Designing a minibinder against bacterial adenylate kinase

The target is a bacterial adenylate kinase, the enzyme that converts ATP and AMP into two molecules of ADP. Its binding site combines greasy side chains with charged ones, on helices and the loops between them.

Target sequence: MRLIFLGPPGCGKGTQAQRIISDYRIPQISTGDLLRQAVRDKTALGKEAKKFMDRGELVPDEVVVGMVKERLLANDCKGGFLLDGFPRTVAQAEALDRTLQKMKLKLNAVVSIEVPDPEVVKRLAGRRTCPKCQAMYHVIFNPAQNQNVCDKCGSELYQRDDDQEDTIQARLEVYHRQTAPLIEYYQKQGLVKPVTGMGSIDEIYGRIRQALGDRAG

Starting design, a minibinder of 63 residues: MSEVTEEEVRRAKKFFDEYFISLLLSGSLSKFPERMQAVLRYMMENKINLSKSQLRFLERYFQ

The predicted pose of the binder on its target:
Amino acid sequence: MRLIFLGPPGCGKGTQAQRIISDYRIPQISTGDLLRQAVRDKTALGKEAKKFMDRGELVPDEVVVGMVKERLLANDCKGGFLLDGFPRTVAQAEALDRTLQKMKLKLNAVVSIEVPDPEVVKRLAGRRTCPKCQAMYHVIFNPAQNQNVCDKCGSELYQRDDDQEDTIQARLEVYHRQTAPLIEYYQKQGLVKPVTGMGSIDEIYGRIRQALGDRAG
Amino acid sequence: MSEVTEEEVRRAKKFFDEYFISLLLSGSLSKFPERMQAVLRYMMENKINLSKSQLRFLERYFQ
């Protein structure tokens, strides 16, 4: 099973990915993780990428796709893989397709977890955090008993900077601008599987499995 | 007026730090909101809270 996962911040993509990789026994692959690992292991591609990054230069697509290709050749990828955060451009998607074709492999699906922007904002902007004990609350879904006071330690709750509405809107804008061309590219190949990200974790997972043409198990 | 505020600088810095590695891997600040790009240009021009690699990246983008 060879998959790409797309989804906005707050859609539960990480939770769904963990269930998929466990049930299908496939690795999750992200270019950020690959880069950190390649730099730590001092691979040829990791050394090249580090030189560009230290200079504030773009890492060439040949280097990025090369790291992905090396990872896909590992034994744990023989049953498939889940790509998260790659490709990020149509050029990278085209390069991935050429790489997979040379390996005699095809993607099975591009799963797009869809949550309306107002729902993403509501999920993230309503979070409140205790600075002392790190307890988490939500002004709608899990409110503190006394407004803005931690139930556990009595400290004043705060909204994390990442949970401010204008920051969330900026993350959504980046996400949509990045993913719109990718969705168009893969839709032309019939690979896109849109899945609503509303409801429980189990309901969303069931929709993903159904979209993949698979039954529980 | 389009004057850059301290709060805008703080938010843009945090956002840019979060995305910087992915920008180096995928290559476009153009996906950021236009106001945030303007704040990052201001930070570049005044050398506010930027690492050497971040400054070089912004200089290449805005050049």
């Amino acid at each position: 099973m060879r998959l790409i996962f797309l989804g906005p911040p707050g859609c539960g993509k990480g939770t769904q990915a963990q269930r998929i990789i466990s049930d299908y026994r496939i690795p999750q692959i992200s270019t950020g993780d690959l880069l950190r690992q390649a730099v730590r292991d001092k691979t040829a591609l990791g050394k090249e990428a580090k030189k560009f990054m230290d200079r504030g230069e773009l890492v060439p697509d040949e280097v990025v796709v090369g790291m992905v290709k090396e990872r896909l050749l590992a034994n744990d990828c023989k049953g498939g893989f889940l790509l998260d955060g790659f490709p990020r451009t149509v050029a990278q998607a085209e390069a991935l397709d050429r790489t997979l074709q040379k390996m005699k492999l095809k993607l099975n699906a591009v799963v797009s977890i869809e949550v309306p922007d107002p729902e993403v904002v509501k999920r993230l902007a309503g979070r409140r955090t205790c600075p002392k004990c790190q307890a988490m609350y939500h002004v709608i879904f899990n409110p503190a008993q006394n407004q803005n006071v931690c139930d556990k330690c009595g400290s004043e709750l705060y909204q994390r900077d990442d949970d401010q509405e204008d920051t969330i809107q900026a993350r959504l804008e980046v996400y949509h601008r990045q993913t719109a061309p990718l969705i168009e590219y893969y839709q032309k190949q019939g690979l896109v599987k849109p899945v609503t990200g509303m409801g429980s974790i189990d309901e969303i997972y069931g929709r993903i499995r159904q979209a993949l043409g698979d039954r529980a198990g | 007026m389009s004057e850059v505020t301290e709060e805008e600088v703080r938010r843009a810095k945090k956002f840019f730090d979060e995305y910087f590695i992915s920008l180096l891997l995928s290559g476009s600040l153009s996906k950021f909101p236009e106001r945030m790009q303007a704040v990052l240009r201001y930070m570049m021009e005044n050398k506010i809270n930027l690492s050497k690699s971040q400054l070089r990246f912004l200089e290449r983008y805005f050049q």

At the outset, the binder's first helix does much of the contacting. Its Arg10, Arg11 and Lys14 face the target's acidic Asp161, Asp162 and Asp166. Its Phe15 and Tyr19 lie on the target helix bearing Arg171 and Val174, and its Leu24 and Leu25 meet the region around the target's Val59. The following loop and the third helix add further contacts.

All structures and outcomes here are computed rather than measured, with each change judged by how a structure prediction model rates the interface. Each mutant is made from, and compared with, the best design so far, called the reference. Changes always refer to binder residues.

1. Q: What does Phe15→Val + Arg56→Lys do to the starting design?

A: The mutant scores far below it. In the reference, Phe15 rests on the target's Ala170, Arg171 and Val174, while Arg56, in the third helix, lies against the target's Arg55. The mutant cannot be placed with confidence, so its contacts are unknown. Lysine keeps the charge, whereas valine is much smaller than phenylalanine and favors helices less, making position 15 the likelier cause.

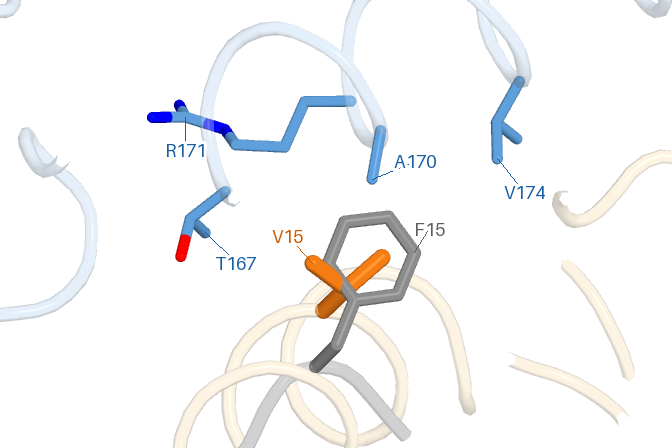
Phe15→Val near the target's Ala170, Arg171 and Val174, with the old side chain in gray, the new one in orange and target residues in blue. Only one of the repeated predictions is pictured each time, with dashes for its possible hydrogen bonds; the text counts only contacts that most of the models share.

2. Q: How does Phe15→Leu + Lys31→Ile fare?

A: The modelled interaction gets much weaker. Leu15 reaches the same target residues as the ring did, but the binder's Tyr19 loses the target's Arg171, and its Pro33 loses Ala170. In the loop, position 31 trades the target's Arg177 for Val174 and keeps Gln178. These modest differences do not fully explain so large a drop.

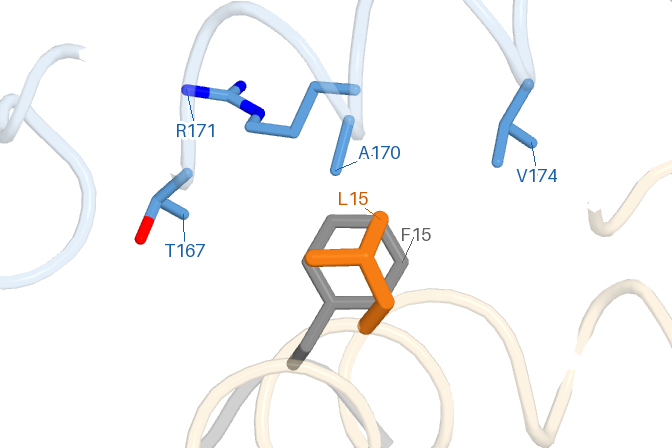
Phe15→Leu beside the target's Thr167, Ala170, Arg171 and Val174.

3. Q: What follows from Arg10→Ala + Phe15→Gly, both in the first helix?

A: The pair is predicted to be very damaging, and no reliable pose emerges. Alanine cannot form the salt bridge that Arg10 makes with the target's Asp161. Glycine has no side chain to cover the target's Ala170 and Val174, and it tends to destabilize helices. Either loss could matter.

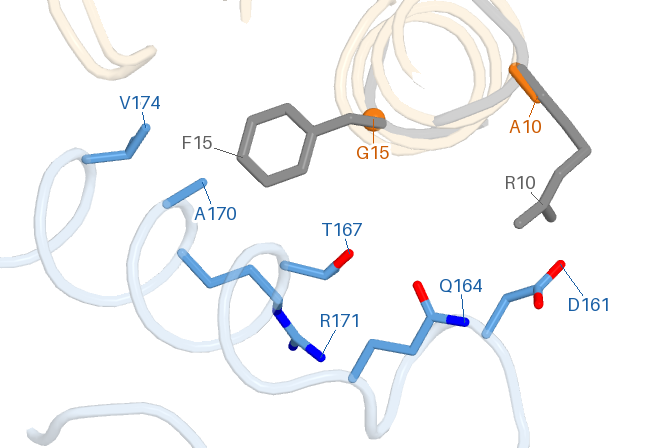
Arg10→Ala + Phe15→Gly, with the mutant laid onto the earlier pose, near the target's Asp161, Ala170, Arg171 and Val174.

4. Q: Where does Tyr19→Arg + Lys31→Ser leave the design?

A: It scores above the reference and takes its place. The binder shifts on the target. Arg19 gives up the tyrosine's contacts with the target's Arg171 and Val174 and sits near the like-charged Arg160. Ser31 touches the target's Arg171 rather than Arg177 and Gln178. The binder's Phe15 moves onto the target's Asp161 and Asp162, and its Arg11 takes over the Asp161 salt bridge from Arg10. Removing a lysine from beside a target arginine may ease repulsion, but Arg19 meets a like charge too, so the contacts give no clear explanation.

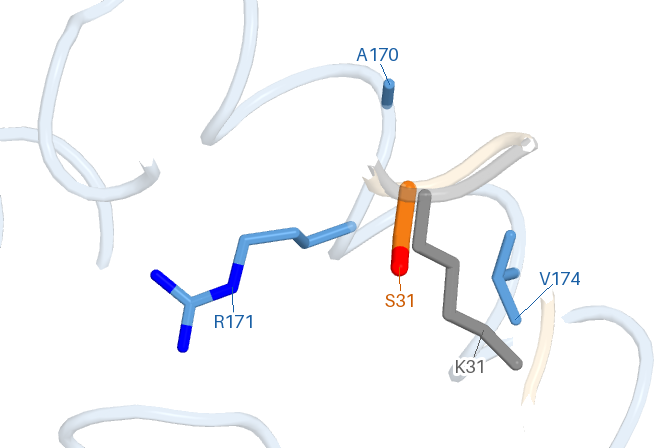
Lys31→Ser, with the old binder laid onto the new pose, near the target's Ala170, Arg171 and Val174.

5. Q: With those changes carried forward, what does Ser31→Asn + Met36→Trp bring?

A: This mutant is expected to be a weaker binder. The pose moves again, and Asn31 meets the target's Val174 and Arg177 instead of Arg171. In the second helix, Met36 lay against the target's Asp161, while the bulkier Trp36 lies on Thr167 and Ala170. The indole ring may force the rearrangement, though its effect cannot be separated from the asparagine's.

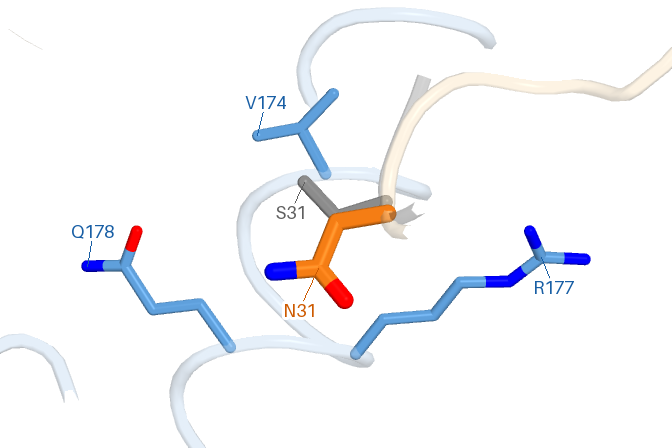
Ser31→Asn, with the old binder laid onto the new pose, near the target's Val174, Arg177 and Gln178.

6. Q: What is the effect of Phe15→Val + Asn49→Lys?

A: It is predicted to be very harmful. Phe15 lies on the target's Asp161 and Asp162 in this reference, and valine only grazes them. The binder's Pro33 and Met36 also lose the target's Asp161. Loop position 49 has no lasting target contact before or after, so suspicion falls on the lost ring.

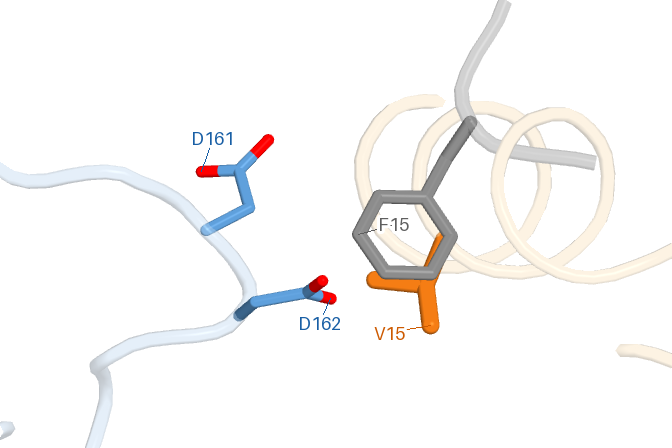
Phe15→Val near the target's Asp161 and Asp162.

7. Q: How does the model respond to Leu25→Glu + Arg60→Glu?

A: The mutant scores far below the reference and has no dependable pose. Leu25 had nestled among the target's Thr31, Leu35, Val59 and Val64, a largely nonpolar pocket where burying a charge should be costly. Arg60, in the third helix, had a salt bridge with the target's Glu57 and a hydrogen bond to the backbone of Arg55. A glutamate there would be expected to repel Glu57, so both changes are plausible causes.

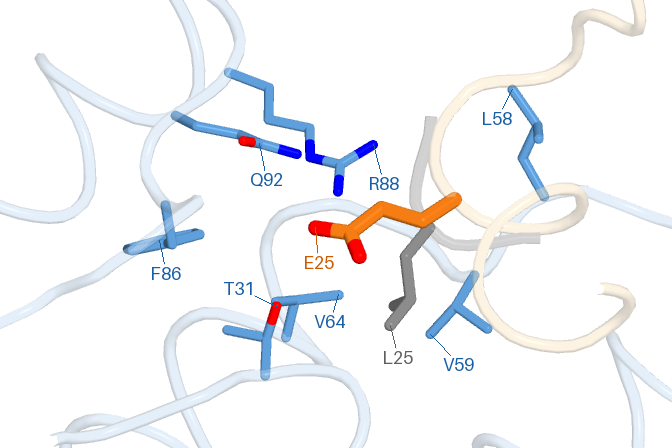
Leu25→Glu, with the mutant laid onto the earlier pose, near the target's Thr31, Val59, Val64 and Arg88.

8. Q: What happens with Leu25→Thr + Ser31→Glu?

A: The modelled interaction weakens sharply. Thr25 makes a backbone hydrogen bond to the target's Gln92 but loses leucine's packing in the pocket. Glu31 touches the target's Val174 instead of Arg171 and forms no salt bridge with the nearby arginines. Threonine is probably too short and polar for the pocket, although the glutamate may contribute.

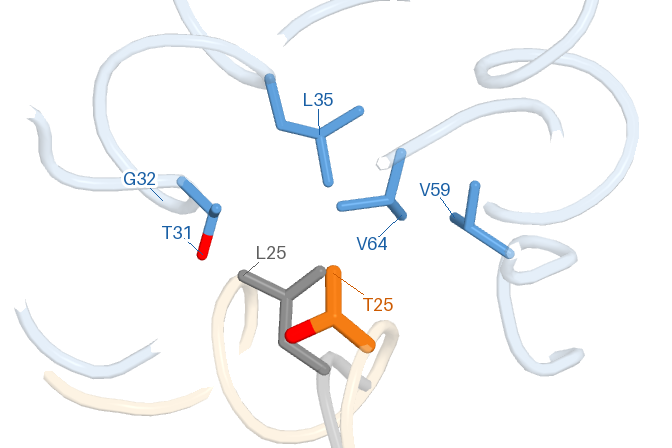
Leu25→Thr beside the target's Thr31, Leu35, Val59 and Val64.

9. Q: What comes of Arg19→Tyr + Ser26→Gly?

A: The pair is predicted to be advantageous, and this mutant becomes the reference. The pose shifts, and the restored tyrosine lies on the target's Arg171 and Val174, ending the like-charge encounter with Arg160. The binder's Arg10 again pairs with the target's Asp161, and its Arg11 with Asp166. Loop position 26 only brushes the target near Arg88 and Gln92, as either serine or glycine. The recovered packing may explain the gain, or glycine may ease the turn out of the helix. Since the design now improves on the start with just Ser26→Gly + Lys31→Ser, Arg19 was not needed to do so.

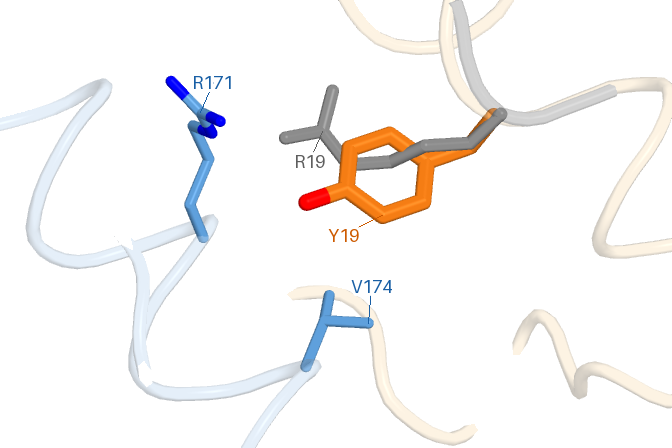
Arg19→Tyr, with the old binder laid onto the new pose, near the target's Arg171 and Val174.

10. Q: How does Arg11→His + Phe15→Leu compare with this reference?

A: It is expected to be a much weaker binder. His11 keeps a hydrogen bond to the target's Gln164 but, being shorter and mostly uncharged, loses the Asp166 salt bridge. Leu15 retains the target's Arg171 while letting go of Ala170 and Val174. The binder's Lys14 also loses the target's Asp161, so charge pairing and nonpolar packing suffer together.

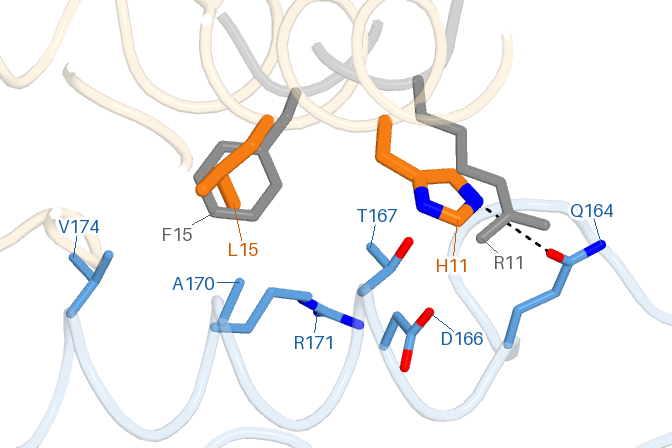
Arg11→His + Phe15→Leu beside the target's Gln164, Asp166, Ala170, Arg171 and Val174.

11. Q: What does Phe15→His + Leu24→Asn do?

A: The mutant scores far below the reference. The binder shifts, and His15 sits on the target's Asp162, away from Ala170, Arg171 and Val174. Asn24 keeps the backbone-to-backbone hydrogen bond with the target's Val59 and still touches Met53, but loses Gly56 and Glu57. Both changes put polar groups in place of greasy ones, which likely loosens the fit at both positions.

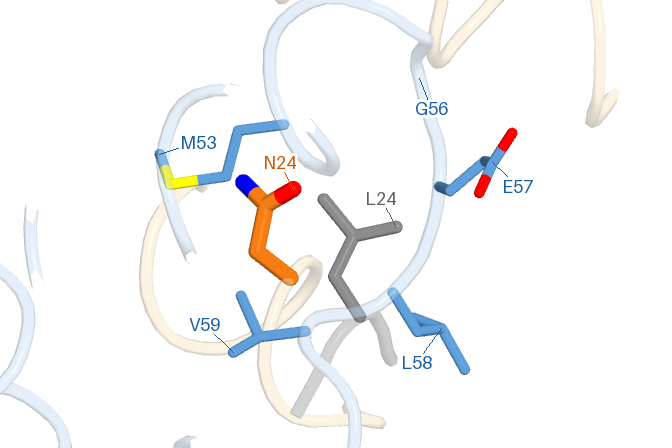
Leu24→Asn beside the target's Met53, Gly56, Glu57 and Val59.

12. Q: And what of Lys14→Leu + Gly26→Asn?

A: The modelled interaction gets weaker. Leu14 still touches the target's Asp161 but cannot form lysine's salt bridge. Asn26 presses on the target's Arg88, which glycine hardly reached, and the binder's Ser31 loses the target's Arg177. The missing charge pair is a reasonable explanation, though the loop may also prefer a smaller residue.

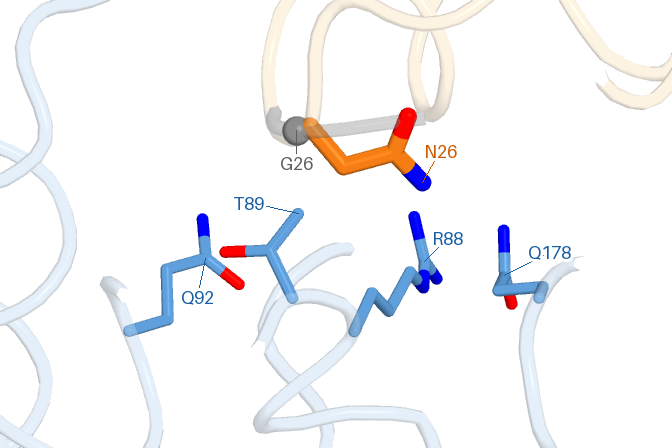
Gly26→Asn near the target's Arg88, Thr89 and Gln92.

13. Q: What is the result of Arg11→Ile + Phe57→Trp?

A: These changes are predicted to be highly damaging, leaving the binder's placement uncertain. Isoleucine can supply neither arginine's hydrogen bond to the target's Gln164 nor its salt bridge with Asp166. Phe57, in the third helix, lies against the target's Gly56, where a larger ring might not fit. With no trustworthy structure, both explanations remain conjecture.

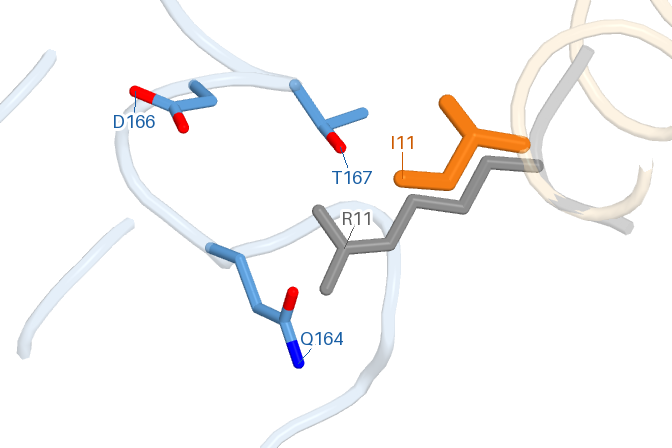
Arg11→Ile near the target's Gln164, Asp166 and Thr167.

14. Q: How does Leu25→Phe + Phe57→Leu turn out?

A: It scores below the reference. Phe25 keeps leucine's contacts with the target's Thr31, Leu35 and Val59 and also reaches Met53 and Val64. Leu57, meanwhile, scarcely meets the target's Gly56. The loss there may outweigh the added packing, or the ring may crowd the pocket. Touching more of the target at one position does not guarantee a better design.

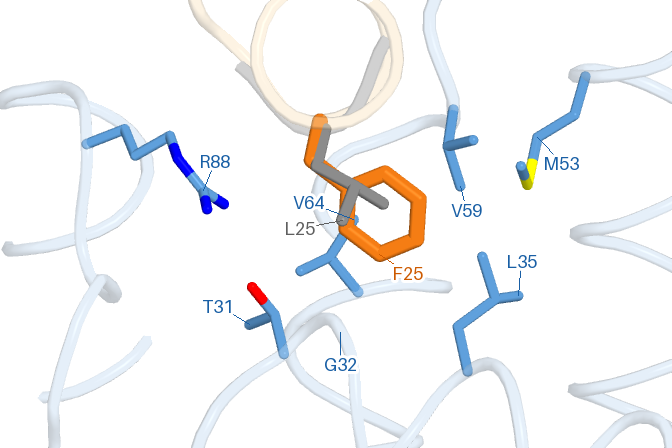
Leu25→Phe among the target's Thr31, Leu35, Met53, Val59 and Val64.

15. Q: What does the model make of Phe15→Val + Ser22→Asp?

A: The combination is predicted to be very harmful. Asp22, in the first helix, gains a salt bridge with the target's Arg88, which serine only skimmed. Val15, however, falls almost out of reach of the target's Ala170, Arg171 and Val174. The new charge pair seemingly cannot make up for the missing ring.

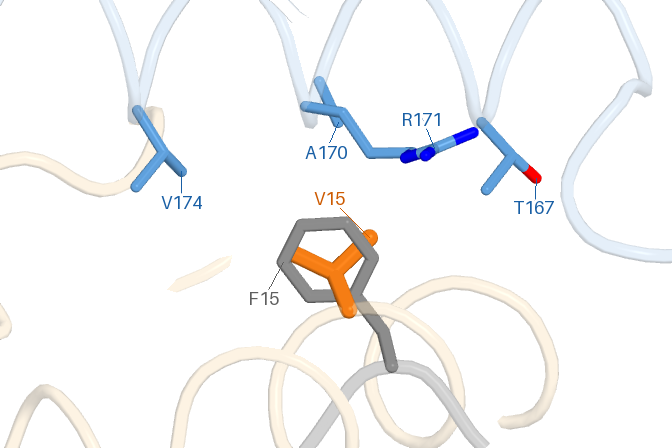
Phe15→Val near the target's Thr167, Ala170, Arg171 and Val174.

16. Q: Where does Ile21→Glu + Ser31→Asn lead?

A: This mutant is expected to be a stronger binder and becomes the reference. Glu21, in the first helix, keeps isoleucine's contact with the target's Met53, adds Leu35 and forms a salt bridge with Arg36. Glutamate suits such a spot because its carbon chain can pack while its charged tip reaches the arginine. Asn31 adds the target's Gln178 to serine's contacts with Val174 and Arg177. Asn31 also appeared in mutant 5, which scored below its reference, so the salt bridge is a tempting explanation, but neither change was tested alone.

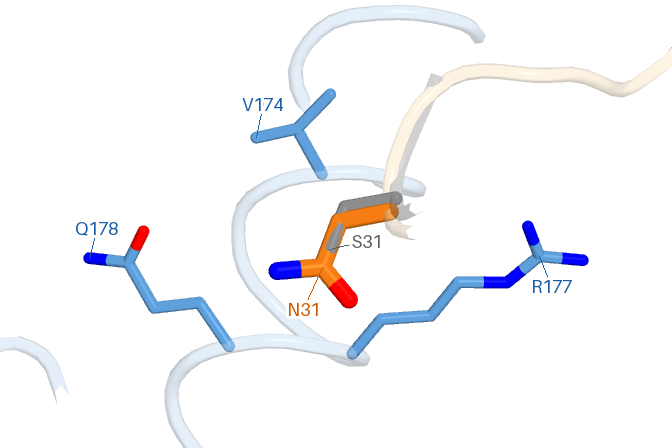
Ser31→Asn beside the target's Val174, Arg177 and Gln178.

The best design overall is mutant 16, which differs from the start by Ile21→Glu + Ser26→Gly + Lys31→Asn. It scores far above the starting design, and its interface is predicted with confidence.

Final sequence: MSEVTEEEVRRAKKFFDEYFESLLLGGSLSNFPERMQAVLRYMMENKINLSKSQLRFLERYFQ

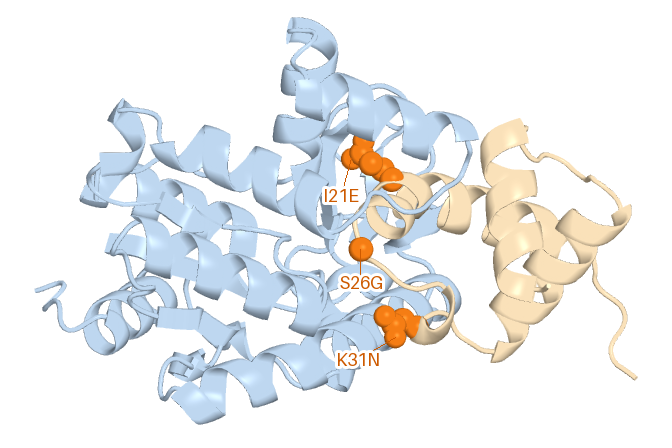
The whole final complex, with the target in pale blue, the binder in pale orange and the side chains that differ from the start as orange spheres.

What does this target want from a binder? Changes came in pairs, so the lessons for single positions are inferences. The predictions most consistently favor phenylalanine at binder position 15, over the target's Ala170, Arg171 and Val174, with Tyr19 alongside. Every mutant with valine, leucine, glycine or histidine at position 15 scores far below its reference. They also favor leucines at 24 and 25, against the target's Met53, Leu35 and Val59, and phenylalanine at 57, over the target's Gly56.

Around this packing, the favored design matches charges. The binder's Arg10, Arg11 and Lys14 meet the target's Asp161, Asp162 and Asp166, its Arg60 meets the target's Glu57, and its Glu21 meets the target's Arg36. In the loop, the predictions lean toward glycine at 26 and a small, neutral, polar residue at 31. They argue against shrinking the ring at 15, putting polar side chains at 24 or 25, and removing or reversing the positive charges that face the target's acidic residues.